How does a protein grip a surface where oily and charged groups lie side by side? The target, an inhibitor I9 domain-containing protein from Longimicrobium, offers strands and loops that mix hydrophobic side chains, acids and backbone polar groups. A binder must cover the oily parts while finding partners for the polar groups it buries.

The binder here is a nanobody, and each chain is numbered sequentially rather than by an antibody scheme. All structures and effects on binding are a model's predictions, presumably reasonable but never measured.

Target: MADPGTPSYIVVFVDGTAPDAVVDALAAEHGFTPKHVFRNALQGFAAELAPEALDAVRRHPAVKYVEHDAPARVMGE

Starting nanobody, the first lead: QVQLQESGGGLVQAGGSLRLSCAVSGITVSLYIMYWYRQAPGKQRELVAIILRRGYTSYADSAKGRFTISRDNTKNTVYLQMDNLKPEDTAVYYCNASNESASYWGQGTQVTVSS

The predicted pose of the binder on its target:
């Protein structure tokens, strides 16, 4: 069971993006920790993003689009 | 009610292949992000493959080039084709359907790869 959750997102980069460099820069600037970095087939990352971070990610030129994922389900609800 | 039911696991020799199926009822798979995870004894559960709503796919480094996730919307089923299997692929494999409101898990299917 994952921790009780903040909204999670899958961020998809435009083709040809170097995902590690972009993820590292965004994470450092906006204060999140990536849960996964996608390097194979699609490039992108998964993370819980606060509203300000989500806004910044959506505006970044390397970001193609963002999918909303589920927050972690609280065990025993 | 929502059900995810994995099948297709079993015992296979190293170098062999298996196809896992995740048959889904109660939801439409194309409206969810679909994941395959695996968990070996004593290890953390790890992401193996993902297929996004739009059909984009990605894979863990350990699965790259050997595993393929796919989705059949007419059968409401997600697959994991596993080729060139190795003993380190031995684990319980789980499918997961997730969207902004909910996350649903299957019960898992055991894959055992012998040398």
């Amino acid at each position: 069971m994952a921790d009780p959750g903040t909204p999670s997102y899958i961020v998809v980069f435009v083709d040809g993006t170097a995902p590690d460099a972009v993820v590292d820069a965004l994470a450092a600037e906006h204060g999140f920790t990536p849960k996964h970095v996608f390097r194979n087939a699609l490039q992108g990352f998964a993370a819980e993003l606060a509203p300000e971070a989500l806004d910044a990610v959506r505006r970044h030129p390397a970001v193609k689009y963002v999918e909303h994922d589920a927050p972690a389900r609280v065990m025993g609800e | 009610q929502v059900q995810l039911q994995e099948s297709g696991g079993g015992l296979v020799q190293a170098g062999g292949s298996l196809r896992l199926s995740c048959a889904v009822s109660g939801i439409t798979v194309s409206l969810y992000i679909m994941y395959w995870y695996r968990q070996a004894p004593g290890k953390q559960r790890e992401l193996v493959a993902i297929i996004l709503r739009r059909g984009y796919t990605s894979y863990a480094d350990s699965a790259k080039g050997r595993f393929t996730i796919s989705r059949d919307n007419t059968k409401n089923t997600v697959y994991l084709q596993m080729d060139n299997l190795k003993p380190e692929d031995t684990a319980v494999y789980y499918c997961n359907a997730s969207n902004e409101s909910a996350s649903y898990w299957g019960q898992g299917t055991q894959v055992t790869v012998s040398s």

## Positions 50 and 58

What does I50L+S58I do in CDR2? It gives a far poorer predicted binder than the start. Both original residues rest against target Phe38, and Ser58 also touches target Leu42 and hydrogen-bonds to the backbone of target Asn40. Isoleucine cannot make that bond, but with no reliable placement of the nanobody, neither mutation can be singled out.

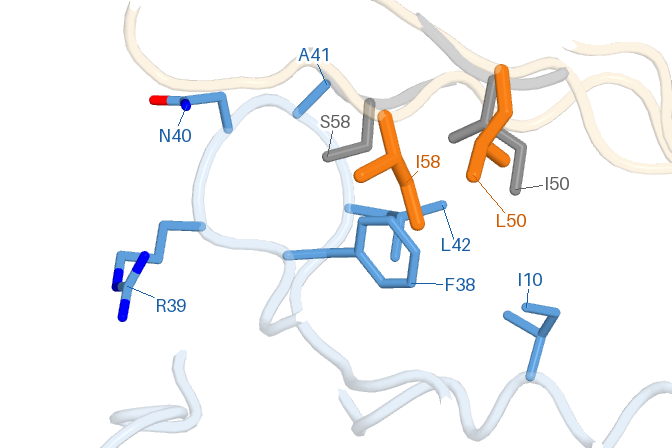
I50L+S58I overlaid on the earlier pose near target Phe38, Asn40 and Leu42, with old side chains gray, new ones orange and target residues blue. These views use one predicted model apiece and draw its polar contacts as dashes; the discussion ignores those that don't recur across predictions.

## Serine to threonine

How does S98T, in CDR3, fare? This design is a far poorer predicted binder. Ser98 hydrogen-bonds to target Asp69, whereas the mutant has no dependable docking position. Threonine keeps the hydroxyl, so its added methyl may crowd the site or turn that hydroxyl away.

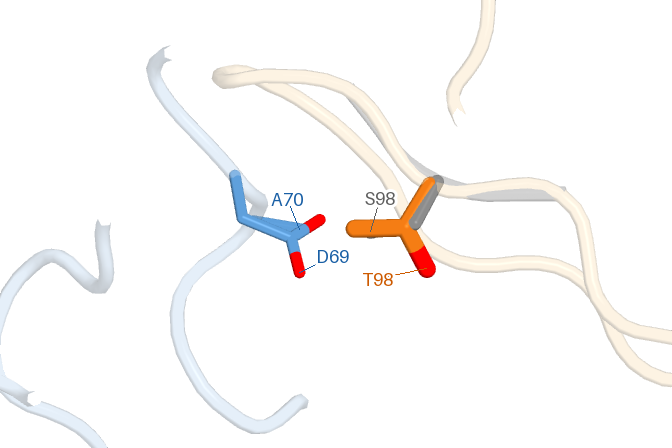
S98T overlaid on the earlier pose beside target Asp69 and Ala70.

## Two threonines in CDR2

What about R54T+S58T? Again the result is a far poorer predicted binder, with an uncertain pose. Arg54 lies against target Tyr65, which a short threonine may not reach, and branching at 58 could disturb the bond to the target's Asn40 backbone. Either could be responsible.

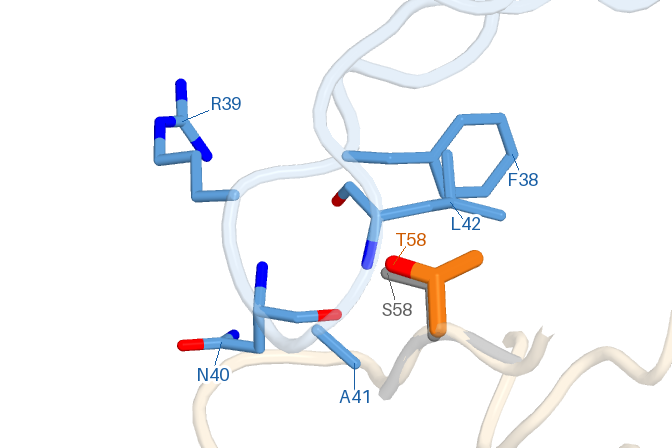
S58T overlaid on the earlier pose near target Phe38, Asn40 and Leu42.

## Alanine to glycine

Does removing a CDR3 methyl with A102G matter? The design is a better predicted binder and becomes the current lead. Ala102 only grazes target Ala70, and Gly102 just brushes target Ala70 and Pro71. Such faint contacts do not explain the gain; glycine may let the loop settle more comfortably.

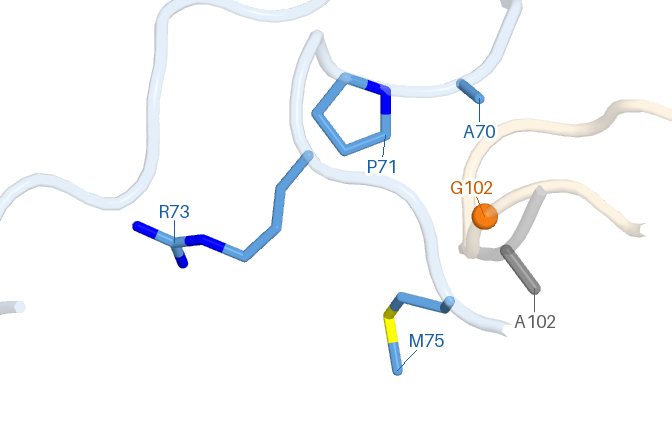
A102G near target Ala70 and Pro71.

## Threonine beside a changed loop

How does S98T behave alongside Gly102? It makes a far poorer predicted binder than the current lead. Ser98 now bonds to both target Asp69 and the backbone of target Ala70, an arrangement that probably needs precise geometry. With threonine, the model cannot place the nanobody reliably.

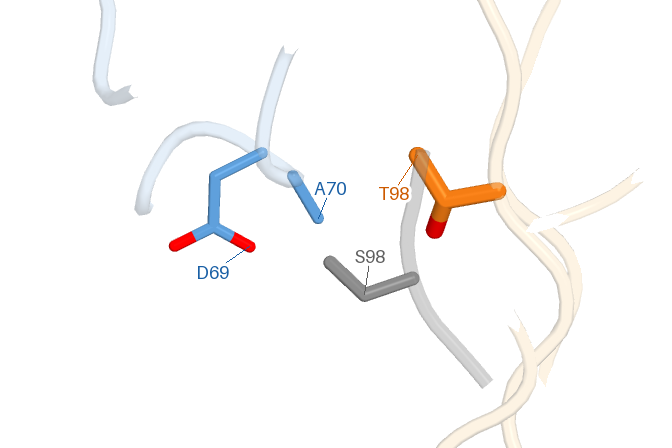
S98T beside target Asp69 and Ala70.

## Leucine at 102

What happens with G102L? A far poorer predicted binder results. Gly102 sits at the fringe of target Ala70 and Pro71, but leucine yields no trustworthy complex. The position may lack room for a large side chain, or may need glycine's backbone freedom.

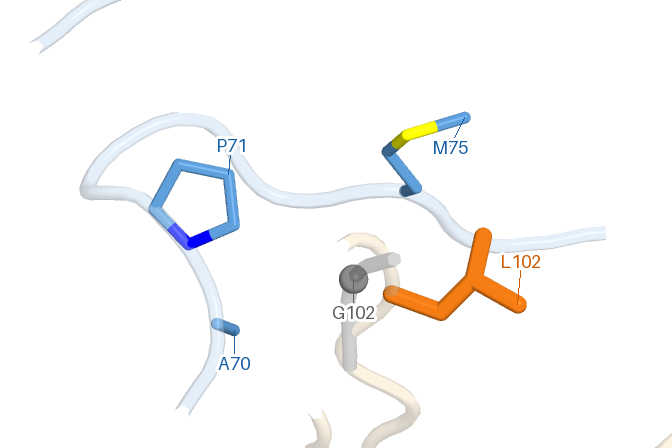
G102L overlaid on the earlier pose near target Ala70, Pro71 and Met75.

## Positions 56 and 98

Where does Y56I+S98Y lead? It too is a far poorer predicted binder, and its pose is unresolved. CDR2 loses the aromatic ring that meets target Tyr65, while CDR3 gains a ring where serine bonds to target Asp69 and Ala70. Tyrosine's hydroxyl probably reaches too far to substitute, though the two effects cannot be separated.

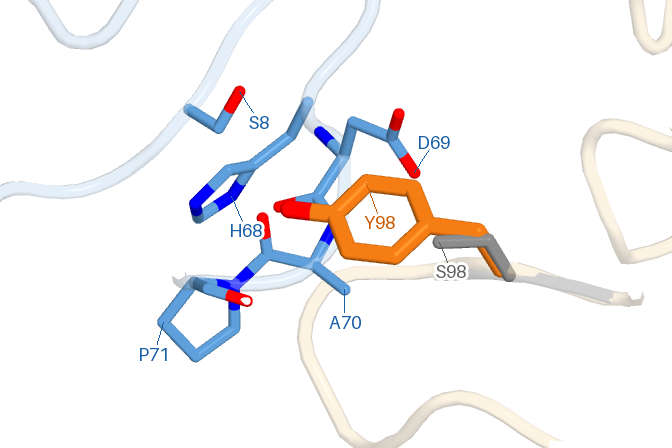
S98Y overlaid on the earlier pose near target His68, Asp69 and Ala70.

## Methionine and arginine

What is the effect of I33M+L52R, spanning CDR1 and CDR2? The pair produces a far poorer predicted binder with no settled pose. Ile33 lies against target Glu67 and Asp69, and Leu52 against target Ile10, Leu42 and Glu67. Arginine might pair with the glutamate, but would bring charge to an oily patch. Methionine's share is unknown.

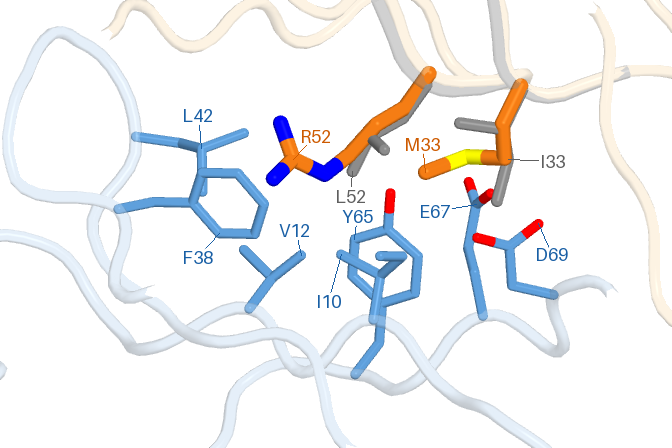
I33M+L52R overlaid on the earlier pose near target Ile10, Leu42, Glu67 and Asp69.

## Proline and lysine in CDR3

How does G102P+Y104K compare with the current lead? It is a poorer predicted binder. Neither new residue touches the target consistently, nor does the original Tyr104. Yet the pose shifts: Leu52 leaves target Glu67, and Ser98 loses its bonds to target Asp69 and Ala70. The effect appears indirect, perhaps through a reshaped loop.

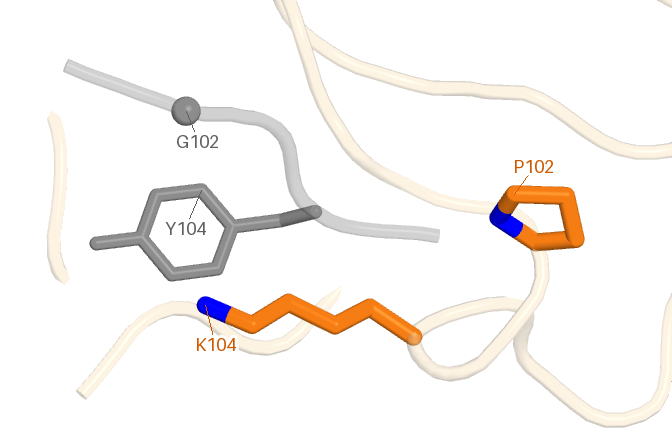
G102P+Y104K with the old binder overlaid on the new pose and no target residue close enough to draw.

## Positions 98 and 99

What comes of placing two rings in CDR3 with S98F+N99Y? The design is a far poorer predicted binder and docks ambiguously. Phenylalanine lacks the hydroxyl that Ser98 offers target Asp69 and Ala70. Asn99 bonds to target Ala70 backbone to backbone, which tyrosine could in principle preserve, but the combined bulk may force the chains apart.

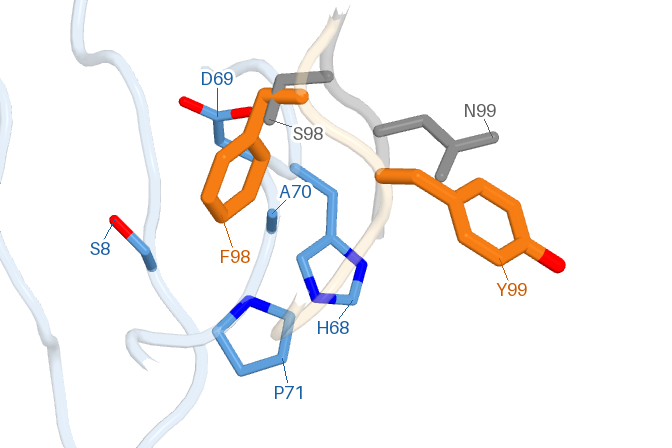
S98F+N99Y overlaid on the earlier pose near target His68, Asp69 and Ala70.

## Tyrosine at 52

And L52Y on its own? This is a far poorer predicted binder, without a credible pose. Leu52 fits among target Ile10, Leu42 and Glu67. Tyrosine is largely hydrophobic too, but longer and flatter, so shape probably matters here as well as oiliness.

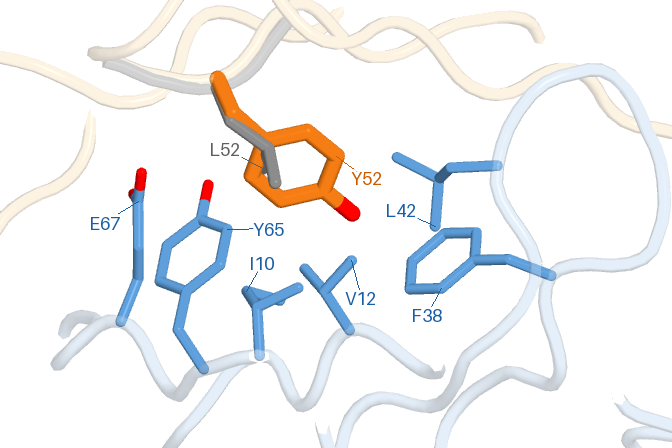
L52Y overlaid on the earlier pose near target Ile10, Leu42 and Glu67.

## Valine at 35

What does Y35V do at the edge of CDR1? It leaves a far poorer predicted binder. Tyr35 hydrogen-bonds to target Asp69, while valine is short and nonpolar. The pose becomes uncertain, plausibly because the acid loses a partner.

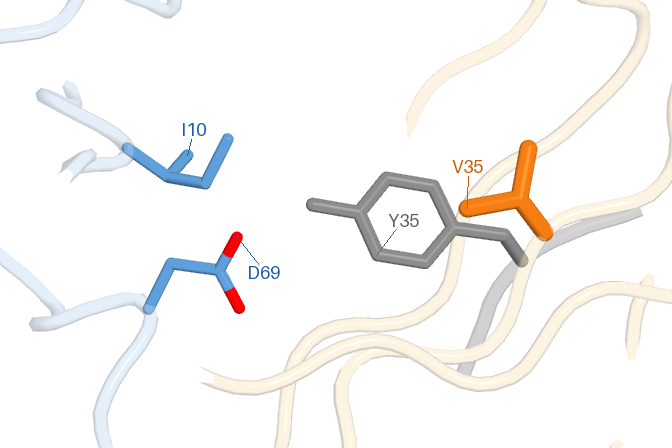
Y35V near target Ile10 and Asp69.

## Leucine at 35

Is Y35L, with a longer side chain, any different? It is likewise a far poorer predicted binder with no reliable pose. Leucine cannot bond to target Asp69 either. Both replacements point to the tyrosine hydroxyl, though both also remove the ring.

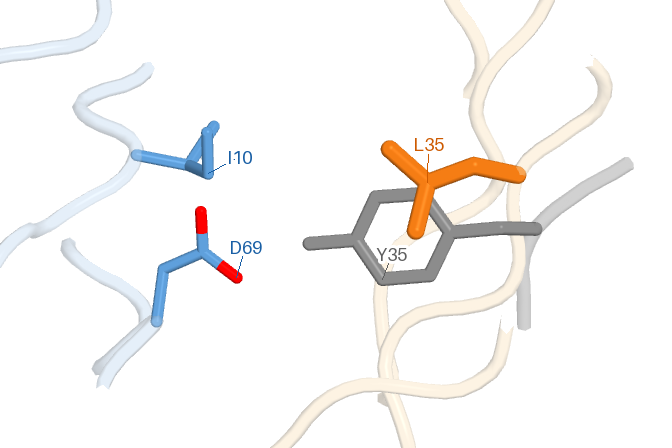
Y35L near target Ile10 and Asp69.

## Leucine and glutamate in CDR2

How does I50L+S58E fare? It is a better predicted binder, and both mutations join Gly102 in the current lead. Leu50 keeps the contact with target Phe38. Where Ser58 bonds only to the target's Asn40 backbone, Glu58 bonds along the backbone of Arg39, Asn40, Ala41 and Leu42, and lies against target Phe38, Asn40 and Leu42. A carboxylate suits a loop that presents backbone NH groups, which makes this a plausible source of the gain, though the mutations arrive together.

Elsewhere, Ile33 gains target Ile10 and the Arg54 backbone bonds to target Glu67. In exchange, Leu47 leaves target Phe38, while Leu52 and Thr57 lose their links to target Leu42.

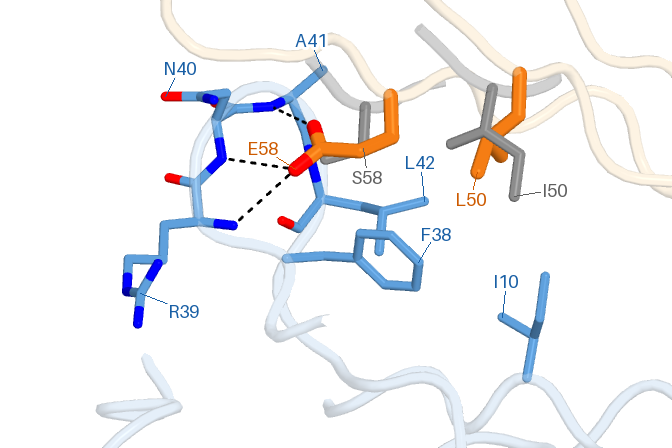
I50L+S58E near target Phe38 and the loop from Arg39 to Leu42.

## Threonine with the new CDR2

What does S98T do in this background? Once more it gives a far poorer predicted binder, this time with a pose to inspect. Thr98 touches target Asp69 and Ala70 but lacks serine's hydrogen bonds to them. Asn99 also loses its backbone bond to target Ala70, Tyr35 its close packing with target Asp69, and Tyr56 its bond to target Lys64. One methyl seems enough to unsettle a wider network.

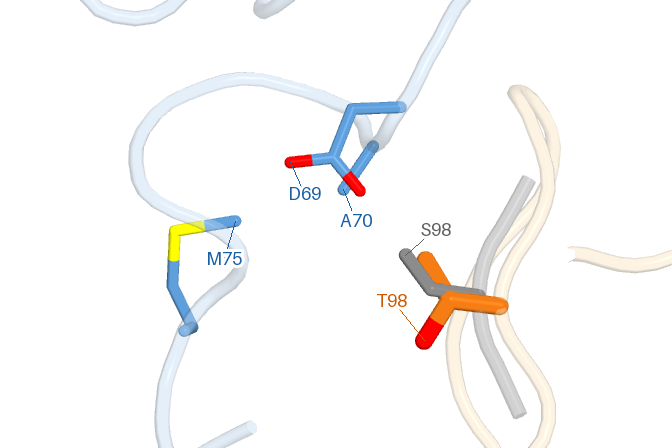
S98T near target Asp69, Ala70 and Met75.

## Positions 58 and 102

What if E58S+G102A restores two starting residues? The outcome is a far poorer predicted binder than the current lead, and the pose is in doubt. Serine presumably cannot span the target's Arg39 to Leu42 loop as glutamate does, and alanine replaces a glycine that skims target Ala70 and Val74. Their shares are unclear, but Leu50, the sole remaining mutation, evidently does not sustain the gain alone.

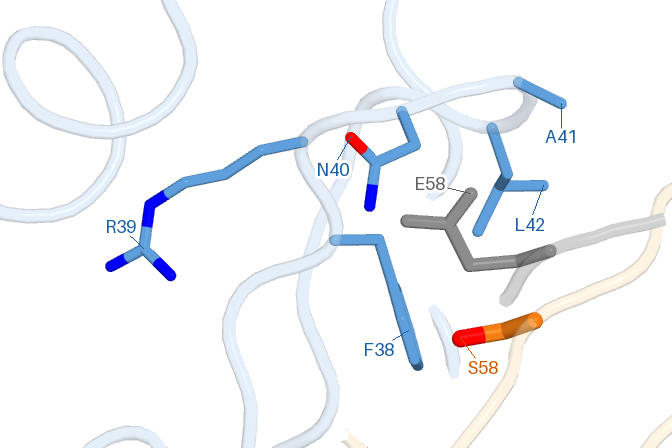
E58S near target Phe38 and the loop from Arg39 to Leu42.

## Arginine at 52

How does L52R do without I33M? Alone, it makes a far poorer predicted binder that the model cannot dock with confidence. Leu52 here touches target Ile10 and Glu67. Together with the tyrosine result, this suggests a space suited to a compact nonpolar side chain, despite the nearby acid.

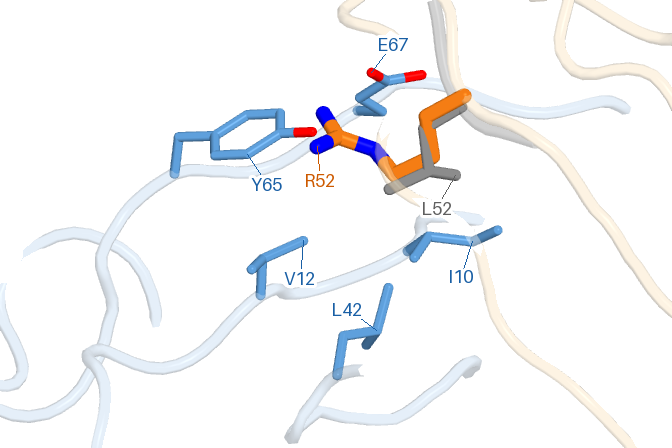
L52R overlaid on the earlier pose near target Ile10, Leu42 and Glu67.

## Valine at 103

What does S103V do in CDR3? It yields a better predicted binder and is kept. Ser103 hardly reaches target Ala70 and Val74, whereas Val103 rests against target Ala70, a sensible nonpolar match. Ser98 trades its earlier bond with target Asp69 for one to that residue's backbone, which the Asn99 backbone now also binds. Tyr35 loses packing with target Asp69, and Arg54 its backbone bond to target Glu67. The gain may reflect both the new contact and the loop's adjustment.

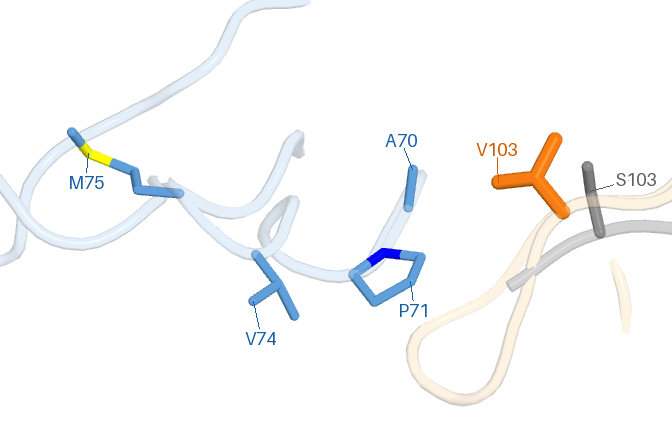
S103V near target Ala70, Pro71 and Val74.

## What the target wants

The best design carries I50L+S58E+A102G+S103V. It is a far better predicted binder than the start, although its modelled interface is only moderately confident.

Final nanobody: QVQLQESGGGLVQAGGSLRLSCAVSGITVSLYIMYWYRQAPGKQRELVALILRRGYTEYADSAKGRFTISRDNTKNTVYLQMDNLKPEDTAVYYCNASNESGVYWGQGTQVTVSS

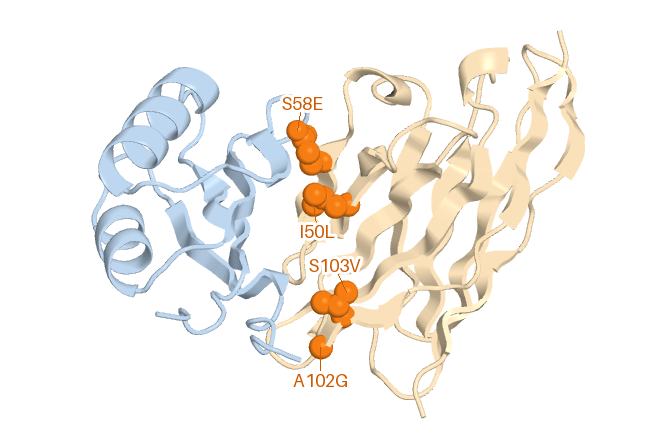
The final complex, with the target pale blue, the binder pale orange and side chains that differ from the start as orange spheres.

The predictions favor glutamate at binder position 58, facing the backbone of the target's Arg39 to Leu42 loop, with Leu50 against target Phe38. Near target Ile10 and Glu67, they favor the compact, hydrophobic Leu52, flanked by Ile33. Around target Asp69, they favor hydrogen bonds from the long Tyr35 and the small, unbranched Ser98. By target Ala70, they favor a flexible Gly102 and a nonpolar Val103.

The model also keeps a salt bridge from Arg53 to target Glu67, Arg54 and Tyr56 against target Tyr65, and framework contacts with target His36 and Asn40, though none of these is tested alone. The predictions argue against branching or bulk at 98, aliphatic replacements at 35, arginine or tyrosine at 52, and a large side chain at 102.